The target is a sigma-54 factor interaction domain-containing protein from Bacteroidota, and the sequence used here may be just one domain of it.

Target sequence: MNDRKEDIPDRIQTFLEDISNIYKAKKKTIQKEAIELLQKHSWTGNIRELRNVVERLVIMSESTITPEDVKKYL

The binder is a nanobody (VHH), with this starting sequence: EVQLLESGGGEVQPGGSLRLSCAASGFTISDVFMHWYRQAPGKQREWVSTIDTQGIAFYAESVKGRFTISRDNAKNTLYLQMSSLRAEDTAVYYCARLDYGGRIKWVWGQGTLVTVKP

Predicted structure:
């Protein structure tokens, strides 16, 4: 399973880039603390779950995804 | 096979209302984020609204308070209720979803034209 916690930061960045590009949205950045909150979350191992959260964050955040955004939409 | 079929477009006066429908087949609309986009003549397609898998709705600033996205899961149909329509709302309206089955891509319907006439 390539979906271990250590892979989560790279997956977040990949999803963020891909989803931002497909939405033709300005690329958004994500704060380290927001990545850490996502990494600590108990994922069910379903990559769809992480993707849905990142997609929600892209829609809802301004230019920077903060830990507060993660707490709101996780 | 995934298909999206928009309807409900037409001509309307400023301040008027229309409800757009998007009949979905080949998937369950509550399993994915569903979106409305629009494209005015000579312009790029722009995001209008999204409803997520939990039923939470999101809107572009230009339409907040005037448009409402919803869905009817029993009919597998997405809606956009538009009110207080303005000339700048004139566009072809598309419903859409992302397809994650390979490279991420949009799946679009054919579109339905909304014309707001003076």
């Amino acid at each position: 399973m390539n979906d271990r916690k250590e892979d989560i930061p790279d997956r977040i960045q990949t999803f963020l880039e891909d989803i931002s590009n497909i939405y033709k949205a300005k690329k958004k950045t994500i704060q380290k603390e927001a990545i850490e909150l996502l990494q600590k979350h108990s994922w069910t191992g379903n990559i769809r779950e992480l993707r849905n959260v990142v997609e929600r964050l892209v829609i809802m955040s301004e230019s920077t995804i903060t830990p507060e955004d993660v707490k709101k939409y996780l | 096979e995934v298909q999206l079929l928009e309807s409900g477009g037409g001509e309307v006066q400023p301040g008027g209302s229309l409800r757009l429908s998007c009949a979905a087949s080949g998937f369950t609309i509550s399993d994915v984020f569903m979106h409305w986009y629009r494209q005015a003549p000579g312009k790029q397609r722009e995001w209008v609204s999204t409803i997520d898998t939990q039923g939470i709705a999101f809107y572009a600033e230009s339409v907040k308070g005037r448009f409402t996205i919803s869905r009817d899961n029993a009919k597998n149909t997405l809606y956009l209720q538009m009110s207080s329509l303005r000339a700048e709302d004139t566009a072809v309206y598309y419903c859409a979803r992302l397809d994650y089955g390979g490279r991420i891509k949009w799946v679009w319907g054919q579109g339905t034209l909304v014309t707001v006439k003076p």

The site lies on the target's helices and includes Ile22 and Tyr23, several residues between Arg51 and Met60, and Tyr73. Numbering is sequential along each chain, without an antibody scheme. Nothing here was measured: every structure and every effect on binding is a prediction. Each trial mutated the best design so far, called the reference, and was compared with it. Mutations were carried forward only where stated.

## Trial 1: K105R

K105R, in CDR3, was predicted to be harmless. Lysine and arginine both only grazed the target's Ile22, so trading one long, positive side chain for another probably changed little.

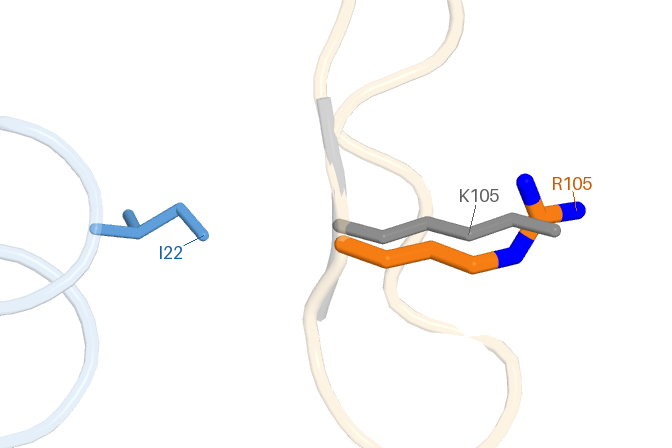
K105R beside target Ile22, with the old side chain in gray, the new one in orange and the target in blue. Only one of the repeated predictions is pictured each time, with dashes for its possible hydrogen bonds; some don't hold up in repeat predictions, and the text doesn't count them.

## Trial 2: W106A

W106A, also in CDR3, reduced predicted binding. The tryptophan had rested against the target's Ile22 and Tyr23 and hydrogen-bonded to the Ile22 backbone. Alanine offers neither the broad ring nor its NH donor, which may explain why the variant could not be placed reliably.

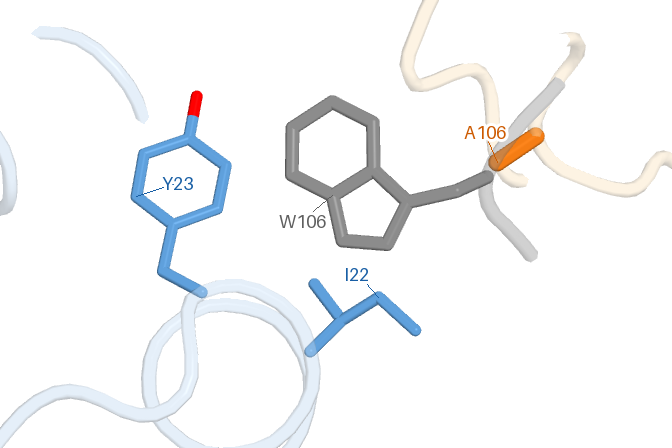
W106A laid onto the reference pose, with target Ile22 and Tyr23.

## Trial 3: F33L

With F33L in CDR1, predicted binding was essentially unchanged. Phenylalanine had touched the target's Asn52, Glu55, Arg56 and Ile59, and leucine kept all but Ile59, which the binder's Phe58 also lost. In possible compensation, binder His35 gained a hydrogen bond to target Glu55, and binder Leu98 reached target Ile19 and Glu55.

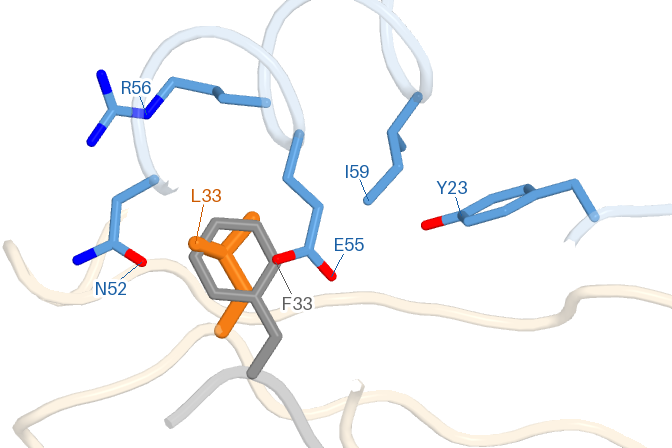
F33L among target Tyr23, Asn52, Glu55, Arg56 and Ile59.

## Trial 4: T50Y

The CDR2 mutation T50Y brought a predicted loss. Threonine had sat against the target's Ile59, whereas the variant had no dependable binding orientation. A tyrosine ring may be too large for that space.

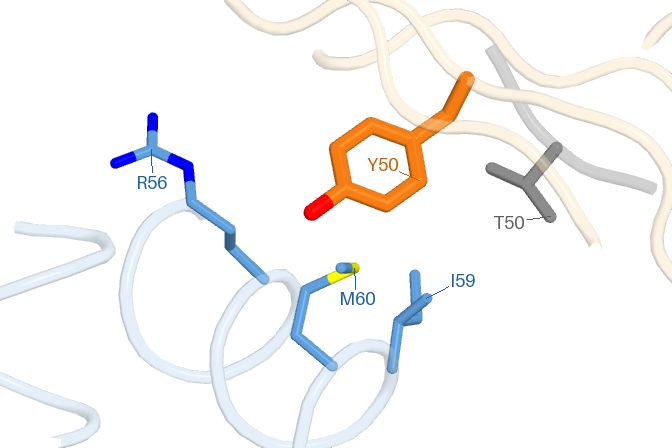
T50Y near target Arg56, Ile59 and Met60.

## Trial 5: H35I

The predicted effect of H35I, in CDR1, was negative. Histidine had only brushed the target's Tyr23 and Glu55, yet replacing it left the complex uncertain. Such light contacts do not explain the result, though a polar side chain may suit those neighbors better.

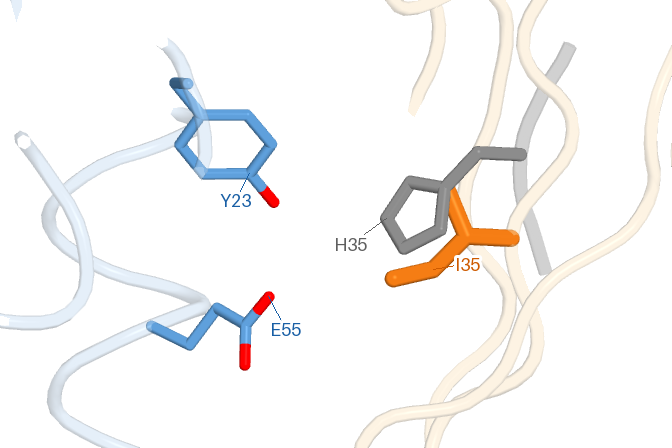
H35I beside target Tyr23 and Glu55.

## Trial 6: F33R and H35F

Together, F33R and H35F in CDR1 were predicted to be harmful, and no trustworthy arrangement emerged. Arginine would bring positive charge to where Phe33 had met the target's Arg56, while phenylalanine would remove His35's polar groups. Either could be responsible.

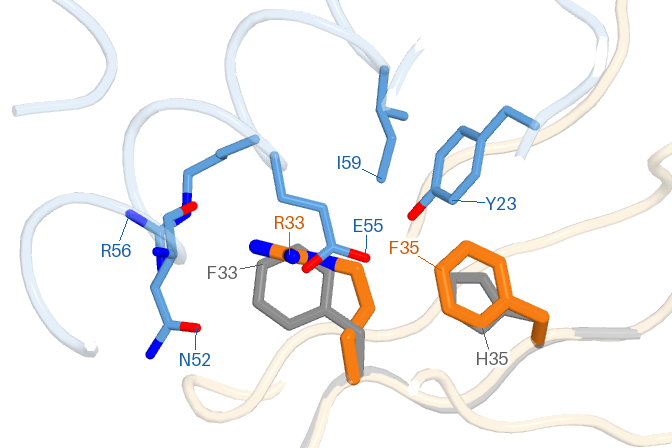
F33R and H35F laid onto the reference pose, with target Tyr23, Asn52, Glu55, Arg56 and Ile59.

## Trial 7: F33Y and L98V

Pairing F33Y in CDR1 with L98V in CDR3 was expected to reduce affinity. The variant's placement was unclear. An added hydroxyl might crowd the spot Phe33 had occupied, and valine has less reach than the leucine that had touched the target's Ile22 and Tyr23. This trial could not separate the two.

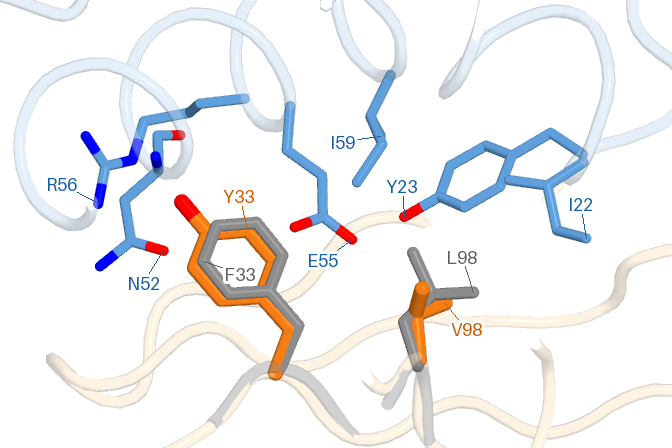
F33Y and L98V laid onto the reference pose, with target Ile22, Tyr23, Asn52, Glu55, Arg56 and Ile59.

## Trial 8: I56F and F58A

Together, I56F and F58A in CDR2 were predicted to be helpful, and both entered the reference. Ile56 had made no steady contact, but Phe56 lay against the target's Arg56 and Tyr73, both good partners for an aromatic ring. Ala58 kept contact with target Ile59 and gave up Met60.

The binder's Asp52 and Gln54 also settled against target Arg56, while its framework residue Trp47 left Ile59. Relocating the ring plausibly drew CDR2 around the arginine, though neither mutation was tested alone.

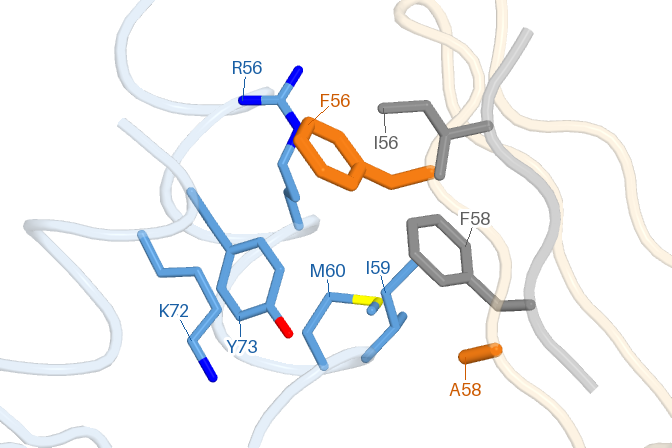
I56F and F58A with target Arg56, Ile59, Met60, Lys72 and Tyr73.

## Trial 9: I104P

I104P, in CDR3, improved predicted binding and was carried forward. Both residues leaned on the target's Ile22, so the contacts do not explain the gain. Proline restricts the backbone and may have steadied the loop in a useful shape.

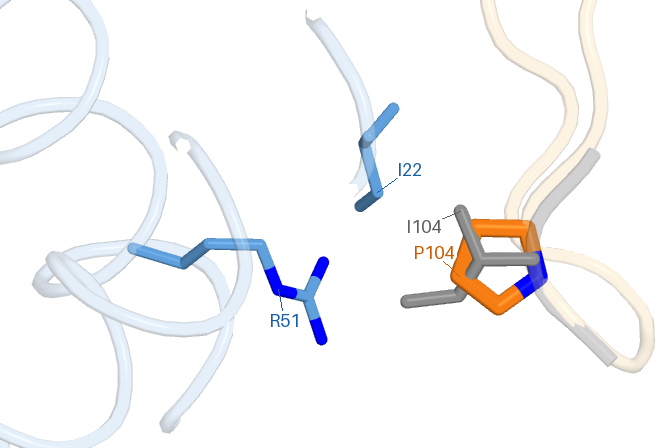
I104P near target Ile22 and Arg51.

## Trial 10: T50S

T50S, in CDR2, was expected to reduce affinity. Serine lacks threonine's methyl group and only skimmed the target's Ile59. Taken with T50Y, this suggests that the position needs enough bulk to reach Ile59 but has little room to spare.

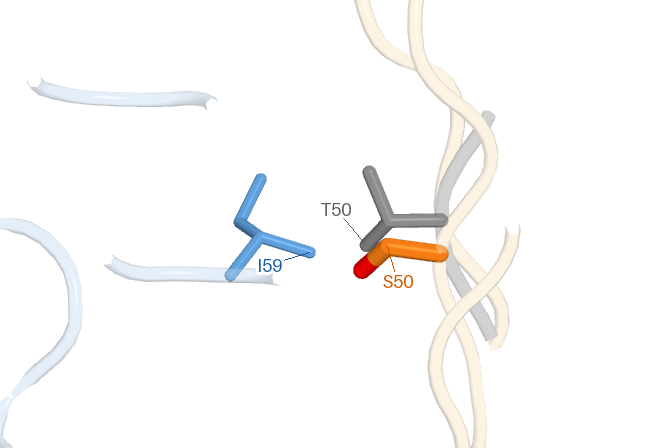
T50S beside target Ile59.

## Trial 11: D52R

D52R, in CDR2, caused a large predicted loss. Aspartate had formed a salt bridge with the target's Arg56. Reversing the charge would put two positive groups together, a likely reason why no reliable complex emerged.

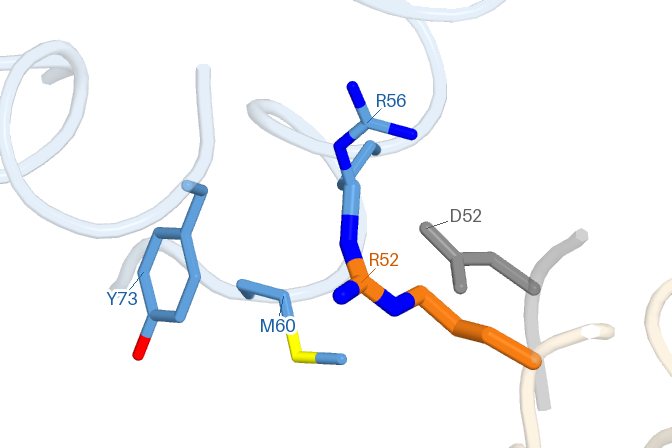
D52R with target Arg56, Met60 and Tyr73.

## Trial 12: F33Y and Q54W

With F33Y in CDR1 and Q54W in CDR2, predicted binding was greatly reduced. Both original residues had touched the target's Arg56, and the variant could not be positioned with confidence. Crowding around that arginine is plausible. Both variants containing F33Y had now fared poorly, but neither isolated it.

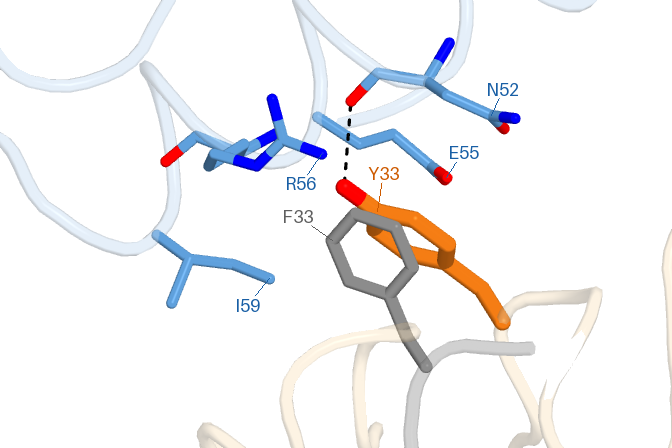
F33Y among target Asn52, Glu55, Arg56 and Ile59.

## Trial 13: F33W and D52Q

Combining F33W in CDR1 with D52Q in CDR2 had a strongly negative predicted effect, leaving the binding mode unresolved. Neutral glutamine cannot replace the salt bridge to the target's Arg56, and tryptophan may not fit where Phe33 had lain along the same helix. Either or both could have mattered.

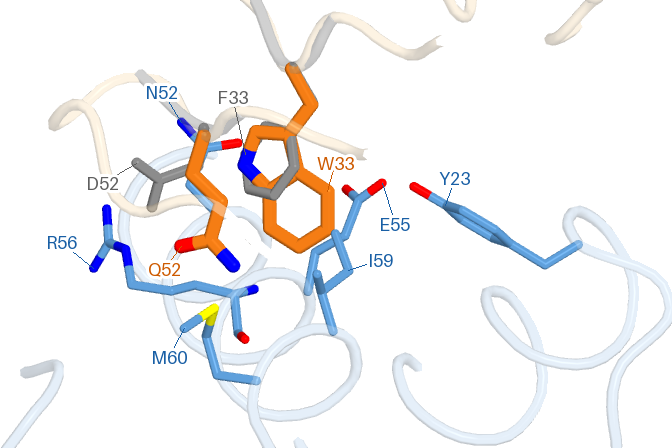
F33W and D52Q laid onto the reference pose, with target Tyr23, Asn52, Glu55, Arg56, Ile59 and Met60.

## Trial 14: F33L

On the current reference, F33L was predicted to be very harmful. The ring's contacts with target Asn52, Glu55, Arg56 and Ile59 gave way to an uncertain interface. The same mutation had been tolerated in trial 3, before I56F, F58A and I104P. Perhaps the binder could no longer shift to compensate for the smaller side chain.

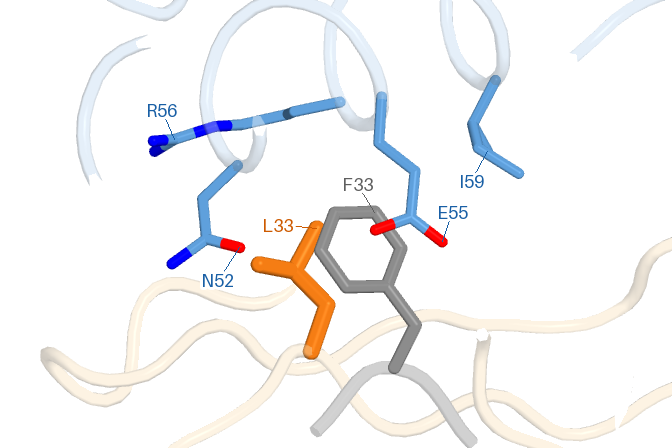
F33L with target Asn52, Glu55, Arg56 and Ile59.

## Trial 15: L98V and W106M

L98V and W106M, both in CDR3, left predicted binding about the same. Each original residue had touched the target's Ile22 and Tyr23. Now Val98 met only Ile22 and Met106 only Tyr23, and the backbone hydrogen bond was gone. Methionine may preserve some hydrophobic coverage that alanine could not.

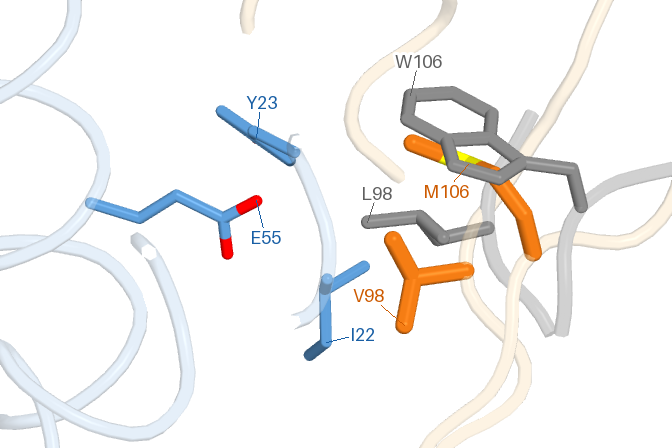
L98V and W106M near target Ile22, Tyr23 and Glu55.

## Trial 16: L98V

L98V alone gave a predicted gain and joined the reference. Valine kept the target's Ile22 and lost Tyr23. Meanwhile, binder Tyr100 nestled against target Glu55, and binder Ala58 left target Ile59. The shorter side chain may have let CDR3 seat better. In hindsight, W106M probably offset this benefit, and F33Y became the likelier culprit in trial 7, although that reference differed.

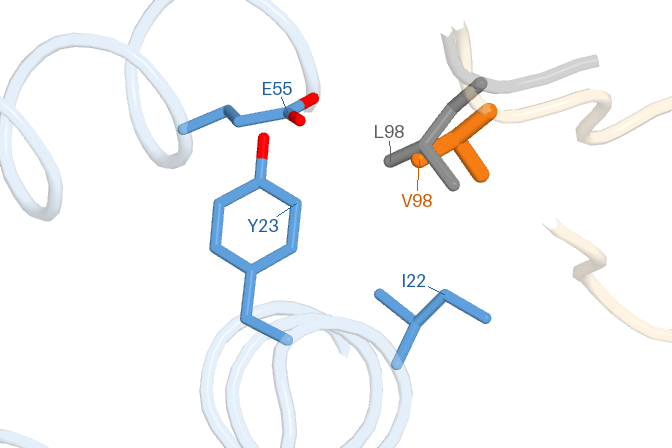
L98V with target Ile22, Tyr23 and Glu55.

## Trial 17: D52K and K105N

D52K in CDR2 with K105N in CDR3 was expected to reduce affinity sharply, and it yielded no credible placement. Since Lys105 had hardly touched the target's Ile22, suspicion falls mainly on the charge reversal beside target Arg56, as with D52R. A contribution from K105N cannot be excluded.

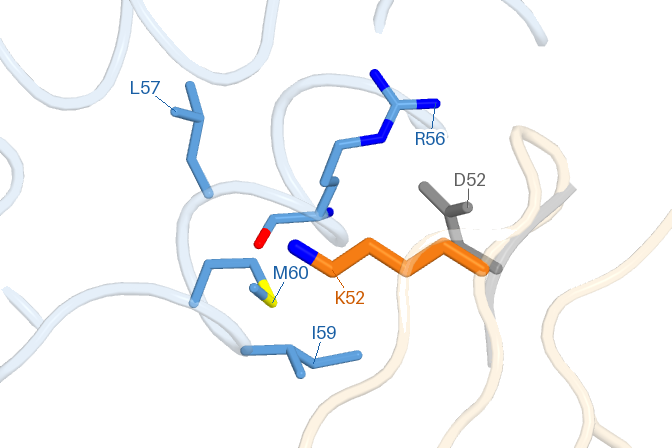
D52K laid onto the reference pose, with target Arg56, Leu57, Ile59 and Met60.

## Trial 18: A57L and Y100W

A57L in CDR2 with Y100W in CDR3 was expected to enhance affinity, and both were kept. Binder position 57 only brushed the target's Met60, before and after. Tyr100 had contacted target Arg51 and Glu55, hydrogen-bonding to the latter. Trp100 lost that bond but touched both residues and extended to target Asp18, Ile19 and Ile22. Its broader ring is the likelier source of the gain, though it was not tested alone.

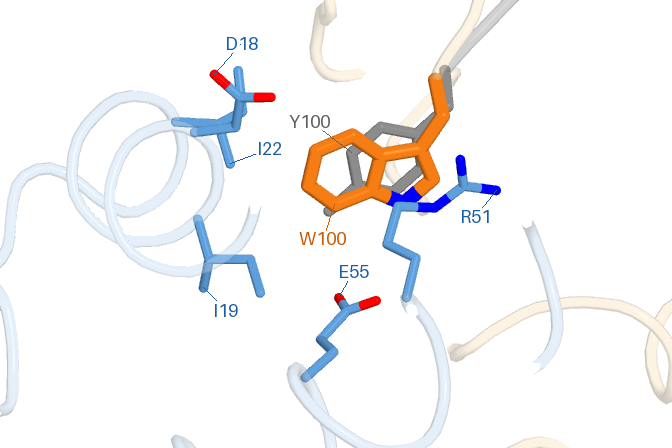
Y100W among target Asp18, Ile19, Ile22, Arg51 and Glu55.

## What the predictions favor

The best design came from trial 18 and carried I56F, A57L, F58A, L98V, Y100W and I104P. Its predicted binding was greatly improved over the start, and its interface was modelled with confidence.

Final sequence: EVQLLESGGGEVQPGGSLRLSCAASGFTISDVFMHWYRQAPGKQREWVSTIDTQGFLAYAESVKGRFTISRDNAKNTLYLQMSSLRAEDTAVYYCARVDWGGRPKWVWGQGTLVTVKP

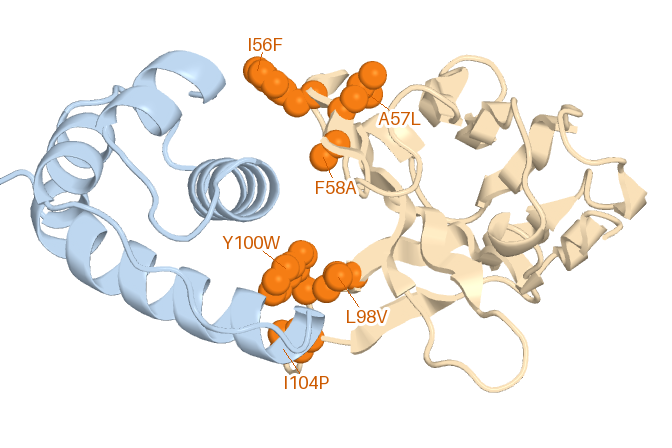
The final complex, with the target in pale blue, the binder in pale orange and the side chains that differ from the start as orange spheres.

Around the target's Arg56, the predictions favor a negative charge flanked by rings: the binder's Asp52 for the salt bridge, with Phe33, Phe56 and Gln54 alongside. Next door, the binder's compact Thr50 suits target Ile59.

Around the target's Ile22 and Tyr23, they favor a hydrophobic CDR3, with compact Val98 and Pro104 and broad Trp100 and Trp106. In the final model, Trp106 also hydrogen-bonded to the backbone of target Ile22, and binder His35 to target Tyr23.

On the binder, the predictions argue against positive charge at 52, either a bulky ring or serine at 50, isoleucine at 35 and alanine at 106. Phe33 is best left alone, since even a replacement tolerated in one design brought a large predicted loss in another.